Methionine is the signature residue of this site on a DUF1579 domain-containing protein from Ignavibacteriota. Its flexible, nonpolar side chain recurs across the site's strands and loops.

Target sequence: MKLFLSMIFCSMMLSMQSFAQEEDANKDQMKAWMEYMTPGQTHEMLAKENGSWKTKMTMWMMPGTEPMESEGMMTNEMILGGRYQKSTFTGKFMEMPMEGMNLLAYDNASKEFYAIWVDNMGTGMMTSKGKYNEETKMVEMKGTYVDPMTGNEEPFRQTMQIVDENNHVMEMFMYMDGKEFKNMHIDFTRQ

The starting design, a three-helix minibinder of 63 residues: SKRRKILKELLKKAKKLAKKKGNEKILKKLKKAEESANKAPEDVSPNPFIIQALAYILAKLEN

Predicted starting complex, target first:
Amino acid sequence: MKLFLSMIFCSMMLSMQSFAQEEDANKDQMKAWMEYMTPGQTHEMLAKENGSWKTKMTMWMMPGTEPMESEGMMTNEMILGGRYQKSTFTGKFMEMPMEGMNLLAYDNASKEFYAIWVDNMGTGMMTSKGKYNEETKMVEMKGTYVDPMTGNEEPFRQTMQIVDENNHVMEMFMYMDGKEFKNMHIDFTRQ
Amino acid sequence: SKRRKILKELLKKAKKLAKKKGNEKILKKLKKAEESANKAPEDVSPNPFIIQALAYILAKLEN
């Protein structure tokens, strides 16, 4: 009798523990979904970049060549309820008008940035993802583009630095025989 | 390299067409780009976005 009642009581206590653990796991999963759907501090930080920015672009045709300079404009806008930063670019290359568009996401689930770039000089896109790097104090993006001559994906690296609220710097790096070289530098100045 | 050959051909064609159309601003920039490319070390490959942009310029000049 005494041992039998003790076994029943222990079984009931273990069942109550199991229900509590399942309820806690469900609450954690619901919290993850709520955080996933809700713009956070990173999206608020991106929203501070809304508006027009003058661009001063420097490009290198090859390592060691004289840089080519051009000017343009980039306009940033948070879209879809403050969830994505849409950037539209207008400018020139060798006196020819060009335009492009960037979509930047910060995924609260993965805690990473994701970006796509498209322009009117091709039919493909550049894709990348990355994080804020505490050592360099920059957002560092790594991604690929497709080389039309080979059809192969090729790597690129991009950095974005907030110098202050009105001045940003972007740099882009590509690879030749495994060696990295800077092929683009952009100064952004808030207008 | 294959990119280097393409770069030279695009610059040559774009310069010829810019001259034919009397577009002196573009022609001057293309001449500078060609001079810079000719001075580059033989073992470096061109920035592919420059090749893309030159192809775009050539297409716009043809219209």
């Amino acid at each position: 009798m005494k041992l039998f009642l003790s076994m029943i009581f222990c079984s009931m206590m273990l069942s109550m523990q199991s229900f509590a653990q399942e309820e806690d796991a469900n609450k954690d999963q619901m919290k993850a979904w709520m955080e996933y759907m809700t713009p956070g501090q990173t999206h608020e930080m991106l929203a501070k970049e809304n508006g027009s920015w003058k661009t001063k672009m420097t490009m290198w045709m090859m390592p060691g060549t004289e840089p080519m300079e051009s000017e343009g404009m980039m306009t940033n806008e948070m879209i879809l309820g403050g969830r994505y930063q849409k950037s539209t670019f207008t400018g020139k290359f060798m006196e020819m008008p060009m335009e492009g568009m960037n979509l930047l996401a910060y995924d609260n689930a993965s805690k990473e940035f994701y970006a796509i770039w498209v322009d009117n000089m091709g039919t493909g896109m550049m894709t990348s993802k990355g994080k804020y790097n505490e050592e360099t104090k920059m957002v560092e993006m790594k991604g690929t583009y497709v080389d039309p001559m080979t059809g192969n994906e090729e790597p690129f690296r991009q950095t974005m630095q907030i110098v202050d609220e009105n001045n940003h710097v972007m740099e882009m790096f590509m690879y030749m025989d495994g060696k990295e070289f800077k092929n683009m530098h952009i100064d952004f100045t808030r207008q | 390299s294959k990119r280097r050959k393409i770069l030279k051909e695009l610059l040559k064609k774009a310069k010829k067409l810019a001259k034919k159309k009397g577009n002196e601003k573009i022609l001057k920039k293309l001449k500078k780009a060609e001079e810079s490319a000719n001075k580059a070390p033989e073992d470096v490959s061109p920035n592919p976005f420059i090749i893309q942009a030159l192809a775009y310029i050539l297409a716009k000049l043809e219209n």

All structures and binding outcomes here are predicted, not measured. Each mutant is made from, and compared with, the incumbent, meaning the best design so far. Every swap is in the binder, and every methionine belongs to the target.

## Mutant 1: Ala33Leu and Leu54Gly

Ala33 in helix 2 grazes Met61 and Met94, while Leu54 in helix 3 rests on Met94. Do Ala33Leu and Leu54Gly damage binding?

Result: They do; predicted binding suffers badly, and the binder cannot be placed reliably. Leucine may crowd the interface, while glycine removes a nonpolar side chain and may loosen the helix. Either could be responsible.

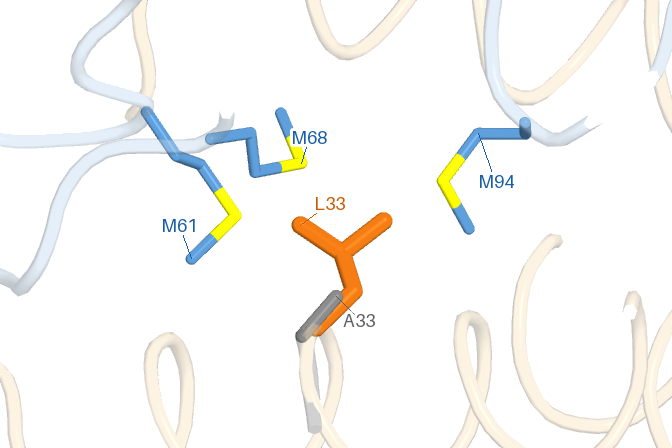
Ala33Leu near target Met61, Met68 and Met94, with the old side chain gray, the new one orange and target residues blue. Here and below, any dashes link polar atoms that lie close in one sampled model; a bond that most other predictions lack is treated as absent in the text.

## Mutant 2: Lys2Arg and Leu61Arg

Lys2 in helix 1 touches Met149, and Leu61 in helix 3 touches Met96. Does the Lys2Arg, Leu61Arg mutant enhance binding?

Result: No, it greatly reduces predicted binding. Arg2 keeps Met149, but Arg61 finds no lasting partner, and binder Ile26 also loses Met96. Putting charge against that nonpolar side chain is the likelier cause, though neither swap is tested alone.

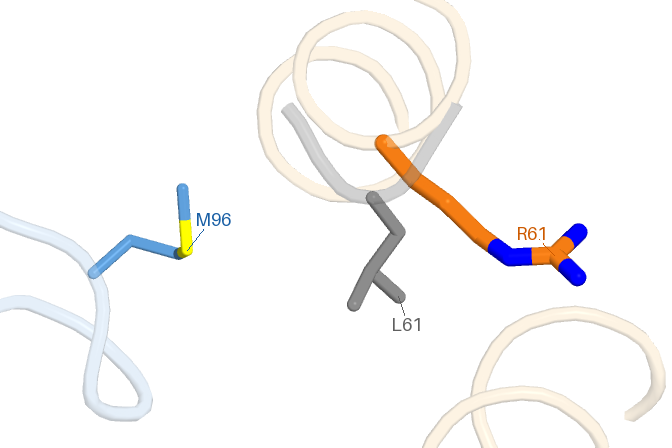
Leu61Arg beside target Met96.

## Mutant 3: Lys29His

Lys29 in helix 2 lies against target Met94 and Glu95, forming a salt bridge with the latter. Does Lys29His strengthen or weaken the complex?

Result: It does neither in the prediction, so the starting design stays. His29 keeps both neighbors and hydrogen-bonds to Glu95, suggesting that the salt bridge is replaceable.

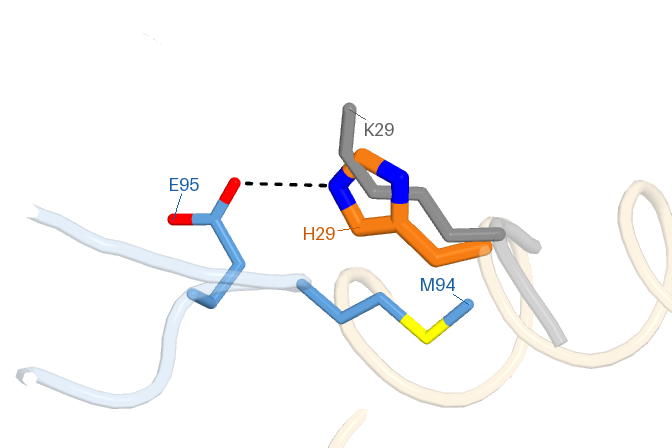
Lys29His beside target Met94 and Glu95.

## Mutant 4: Asn47Arg and Ala53Arg

Asn47, in the loop before helix 3, hydrogen-bonds to target Asn183 and the backbone of target Trp60 and Met61. Ala53 in helix 3 sits against target Phe93 and Met121. Do Asn47Arg and Ala53Arg damage binding?

Result: They do; modelled binding falls steeply, with no dependable bound arrangement. A long, charged arginine probably fits poorly at one or both positions.

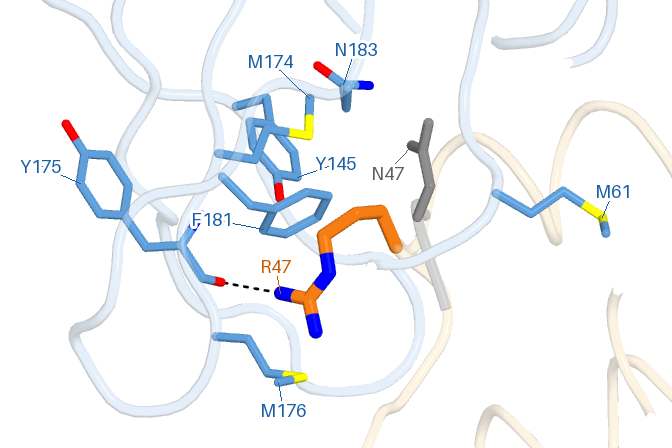
Asn47Arg among target residues including Met61, Met174, Met176 and Asn183.

## Mutant 5: Lys29Leu and Ala40Val

Lys29 contacts target Met94 and Glu95, while Ala40, in the loop after helix 2, touches Met62. Does the Lys29Leu, Ala40Val mutant enhance binding?

Result: Yes, it enhances predicted binding and becomes the incumbent. Both positions keep their neighbors, and binder Lys25 takes over the salt bridge to Glu95. Extra nonpolar surface plausibly suits the methionines, but this pair alone cannot show which swap matters.

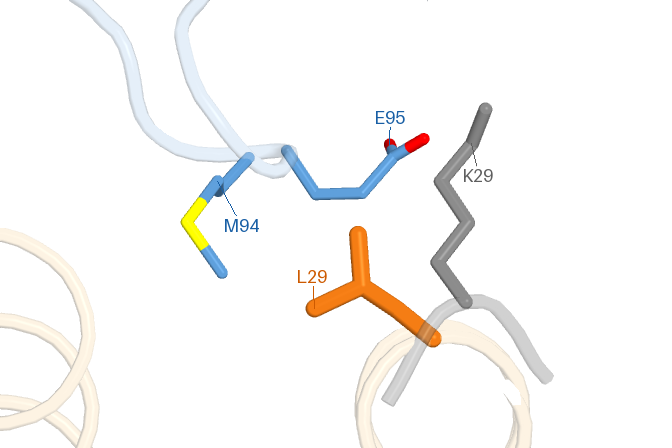
Lys29Leu beside target Met94 and Glu95.

## Mutant 6: Ile26Thr

Ile26 in helix 2 now leans on target Glu95. Does Ile26Thr strengthen or weaken the complex?

Result: It strengthens the modelled complex and is carried forward. Thr26 hydrogen-bonds to the Met94 backbone and touches Met96, while binder Leu30 regains contact with Met94. Threonine probably suits this loop because it offers a hydroxyl to the backbone and a methyl group to nonpolar neighbors.

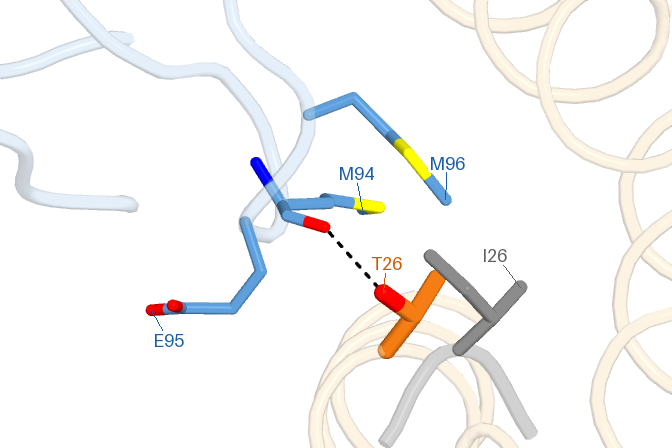
Ile26Thr beside target Met94, Glu95 and Met96.

## Mutant 7: Tyr56Trp

Tyr56 in helix 3 lies against target Pro97, Asn120 and Met121, hydrogen-bonding to Asn120 and the Pro97 backbone. Does Tyr56Trp damage binding?

Result: It doesn't; predicted binding is stable, and the incumbent keeps tyrosine. Trp56 additionally reaches Met96 and Met98 and bonds to the Asn120 backbone, but loses the Pro97 hydrogen bond. The gains and losses may cancel.

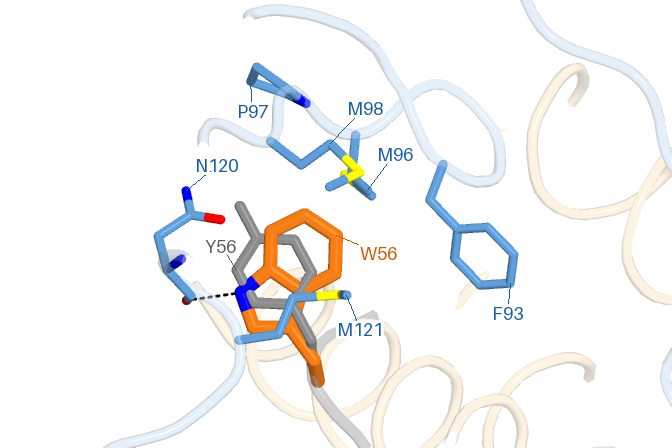
Tyr56Trp among target Phe93, Met96, Pro97, Met98, Asn120 and Met121.

## Mutant 8: Leu29Lys

Leu29 now touches only Met94. Does Leu29Lys, which restores the starting residue, enhance binding?

Result: No, computed binding is essentially unaltered, and leucine stays. Lys29 contacts target Met94 and Glu95. This tolerance hints that Val40 supplied the gain in mutant 5, although Thr26 has since changed the surroundings.

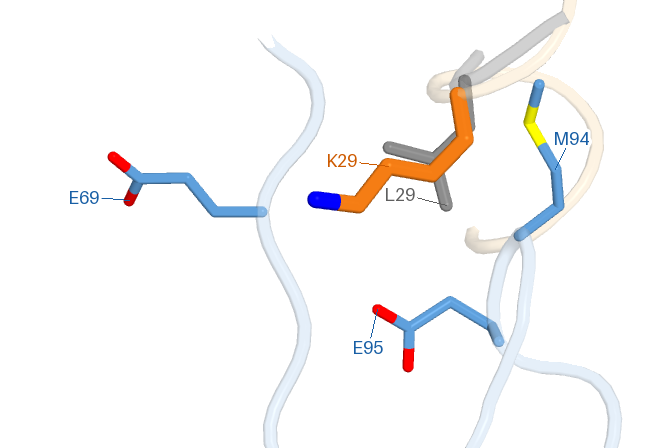
Leu29Lys near target Glu69, Met94 and Glu95.

## Mutant 9: Ala33Lys and Ile50Gln

Ala33 in helix 2 and Ile50 in helix 3 both rest on Met61. Do Ala33Lys and Ile50Gln strengthen or weaken the complex?

Result: They weaken the predicted complex severely, leaving no trustworthy placement. Both bring polar groups to a nonpolar contact, which is a likely cause, but their effects are not separated here.

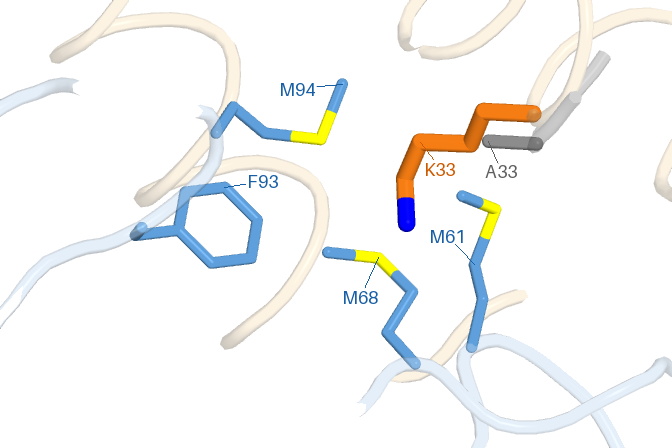
Ala33Lys near target Met61, Met68, Phe93 and Met94.

## Mutant 10: Ile57Val and Lys60Gln

In helix 3, Ile57 touches target Phe93 and Met96, and Lys60 touches Met96. Do Ile57Val and Lys60Gln damage binding?

Result: They don't; predicted binding improves, and both swaps join the incumbent. The new residues keep the same partners, while binder Ile50 gains target Met68 and Phe93. A smaller side chain at 57 or a neutral one at 60 may let the helix settle better.

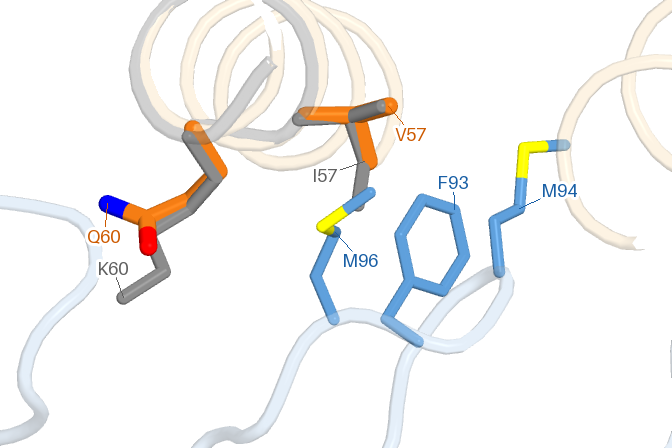
Ile57Val and Lys60Gln near target Phe93, Met94 and Met96.

## Mutant 11: Pro46Trp

Pro46, in the loop before helix 3, sits against Met62. Does the Pro46Trp mutant enhance binding?

Result: No, it sharply reduces modelled binding. Trp46 contacts Met61 instead. Binder Arg4 loses Met62, binder Ala33 loses Met61, and binder Ser36 loses its hydrogen bond to the backbone of target Glu66. Replacing compact, rigid proline with a bulky ring probably disturbs the fit well beyond the loop.

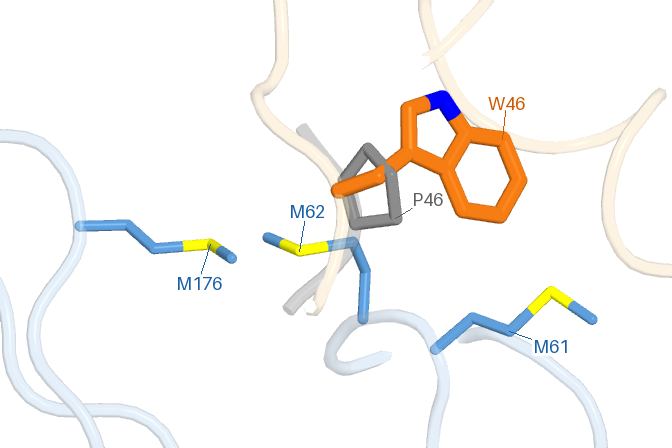
Pro46Trp near target Met61, Met62 and Met176.

## Mutant 12: Leu7Phe and Ala33Val

Leu7 in helix 1 only brushes Met61 and Met62, while Ala33 rests on Met61. Do Leu7Phe and Ala33Val strengthen or weaken the complex?

Result: They weaken the computed complex. Phe7 engages both methionines and Val33 keeps Met61, but binder Ala53 loses Met121 and binder Ser36 stops packing against target Glu66. Added bulk around Met61, from either swap, may push other contacts apart.

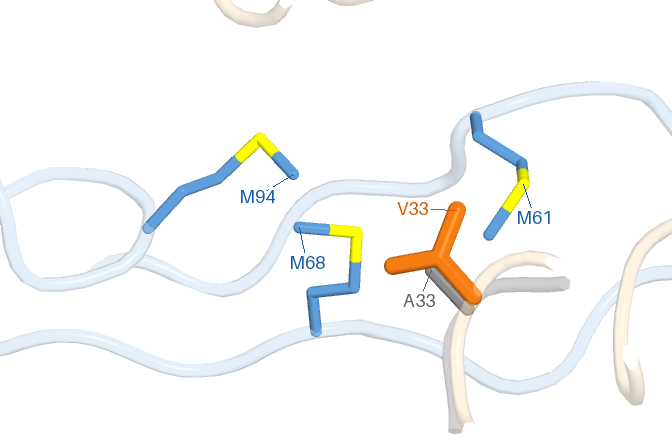
Ala33Val near target Met61, Met68 and Met94.

## Mutant 13: Asn47Ser and Gln52Arg

Asn47 hydrogen-bonds to the backbone of target Trp60 and Met61 and touches Met174 and Met176. Gln52 in helix 3 touches Met121. Do Asn47Ser and Gln52Arg damage binding?

Result: They don't; predicted binding holds steady, and the incumbent stays. Ser47 retains only the backbone-to-backbone bond with Met61, while Arg52 keeps Met121 and adds a salt bridge to target Asp119. That bridge may offset the losses, or both swaps may matter little.

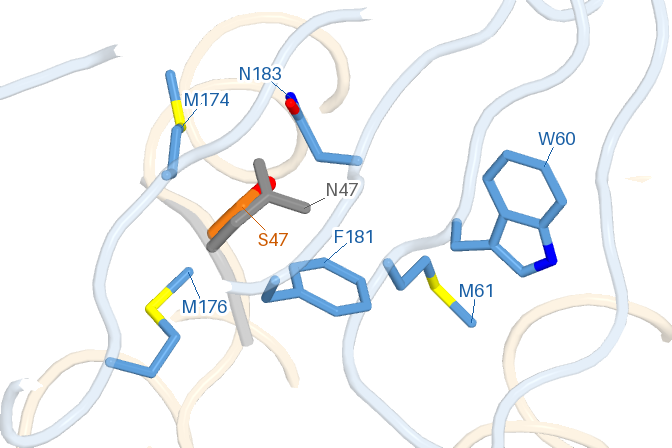
Asn47Ser among target residues including Trp60, Met61, Met174 and Met176.

## Mutant 14: Lys28Glu and Tyr56Trp

Lys28 in helix 2 has no consistent target partner. Tyr56 touches target Met96, Pro97, Asn120 and Met121, with its hydrogen bonds as before. Does the Lys28Glu, Tyr56Trp mutant enhance binding?

Result: No, expected binding is about the same, and neither swap is kept. Glu28 also stays off the target, which probably explains why charge reversal is tolerated. Trp56 again gains Met98 and gives up the Pro97 hydrogen bond.

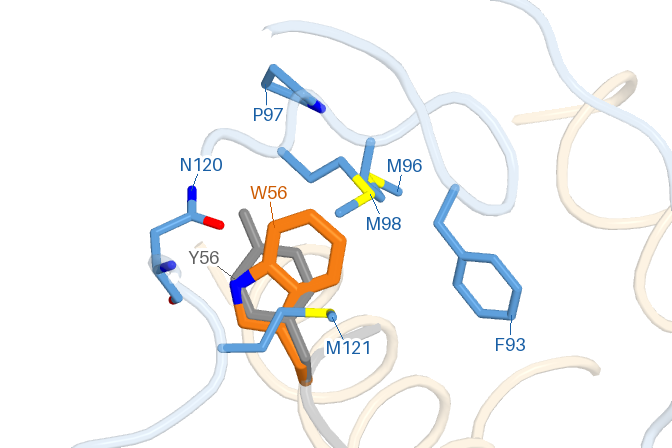
Tyr56Trp among target Phe93, Met96, Pro97, Met98, Asn120 and Met121.

## Mutant 15: Ala33Lys

Ala33 still rests on Met61. Does Ala33Lys by itself strengthen or weaken the complex?

Result: It greatly weakens the predicted complex. Lys33 contacts Met68 and Met94 instead, while binder Ser36 loses target Glu66 and binder Val40 loses target Gly64. This swap could thus account for mutant 9, leaving the effect of Ile50Gln unknown. Limited room is a plausible reason, since the leucine and valine mutants also fare worse, though each carries a second swap.

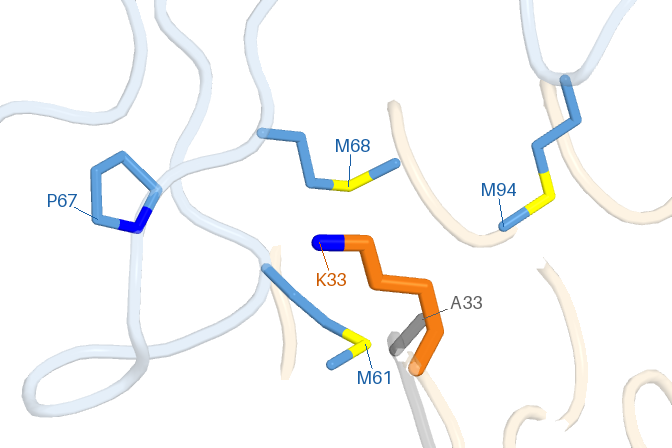
Ala33Lys near target Met61, Pro67, Met68 and Met94.

## What this target wants

The best design is mutant 10, which carries Ile26Thr, Lys29Leu, Ala40Val, Ile57Val and Lys60Gln. It is predicted to bind far better than the start, with a confidently modelled interface.

Final sequence: SKRRKILKELLKKAKKLAKKKGNEKTLKLLKKAEESANKVPEDVSPNPFIIQALAYVLAQLEN

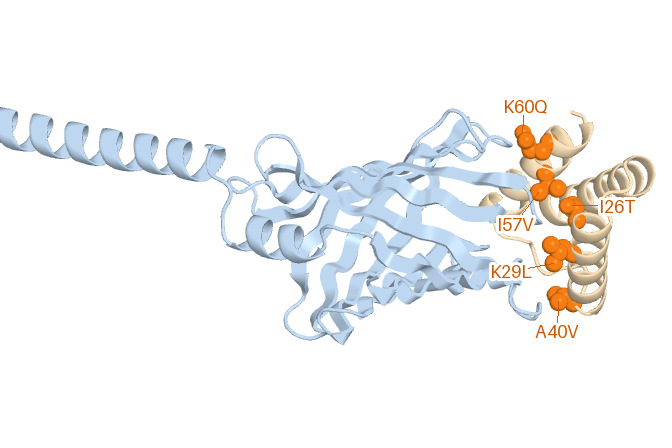
The final complex, with the target pale blue, the binder pale orange and side chains that differ from the start as orange spheres.

The predictions favor a nonpolar face on binder helix 3, where Phe49, Ile50, Ala53, Leu54, Val57 and Leu61 cover target Phe93 and the site's methionines. Binder position 56 accepts tyrosine or tryptophan, and Val57 with Gln60 is favored as a pair.

They also favor compact binder residues along the target's loops: Ala33, Val40 and Pro46 near Met61 and Met62, and threonine at 26, the only swap that improves the prediction when made alone. Binder Thr26, Ser36 and Asn47 all hydrogen-bond to target backbone, although serine is tolerated at 47 alongside Arg52. Binder position 29 is permissive and appears not to need a salt bridge.

The clearest things to avoid in the binder are lysine at 33 and tryptophan at 46. With less certainty, because the swaps come in pairs, the predictions also disfavor other added bulk around Met61, glycine at binder position 54, and arginine at 47, 53 or 61.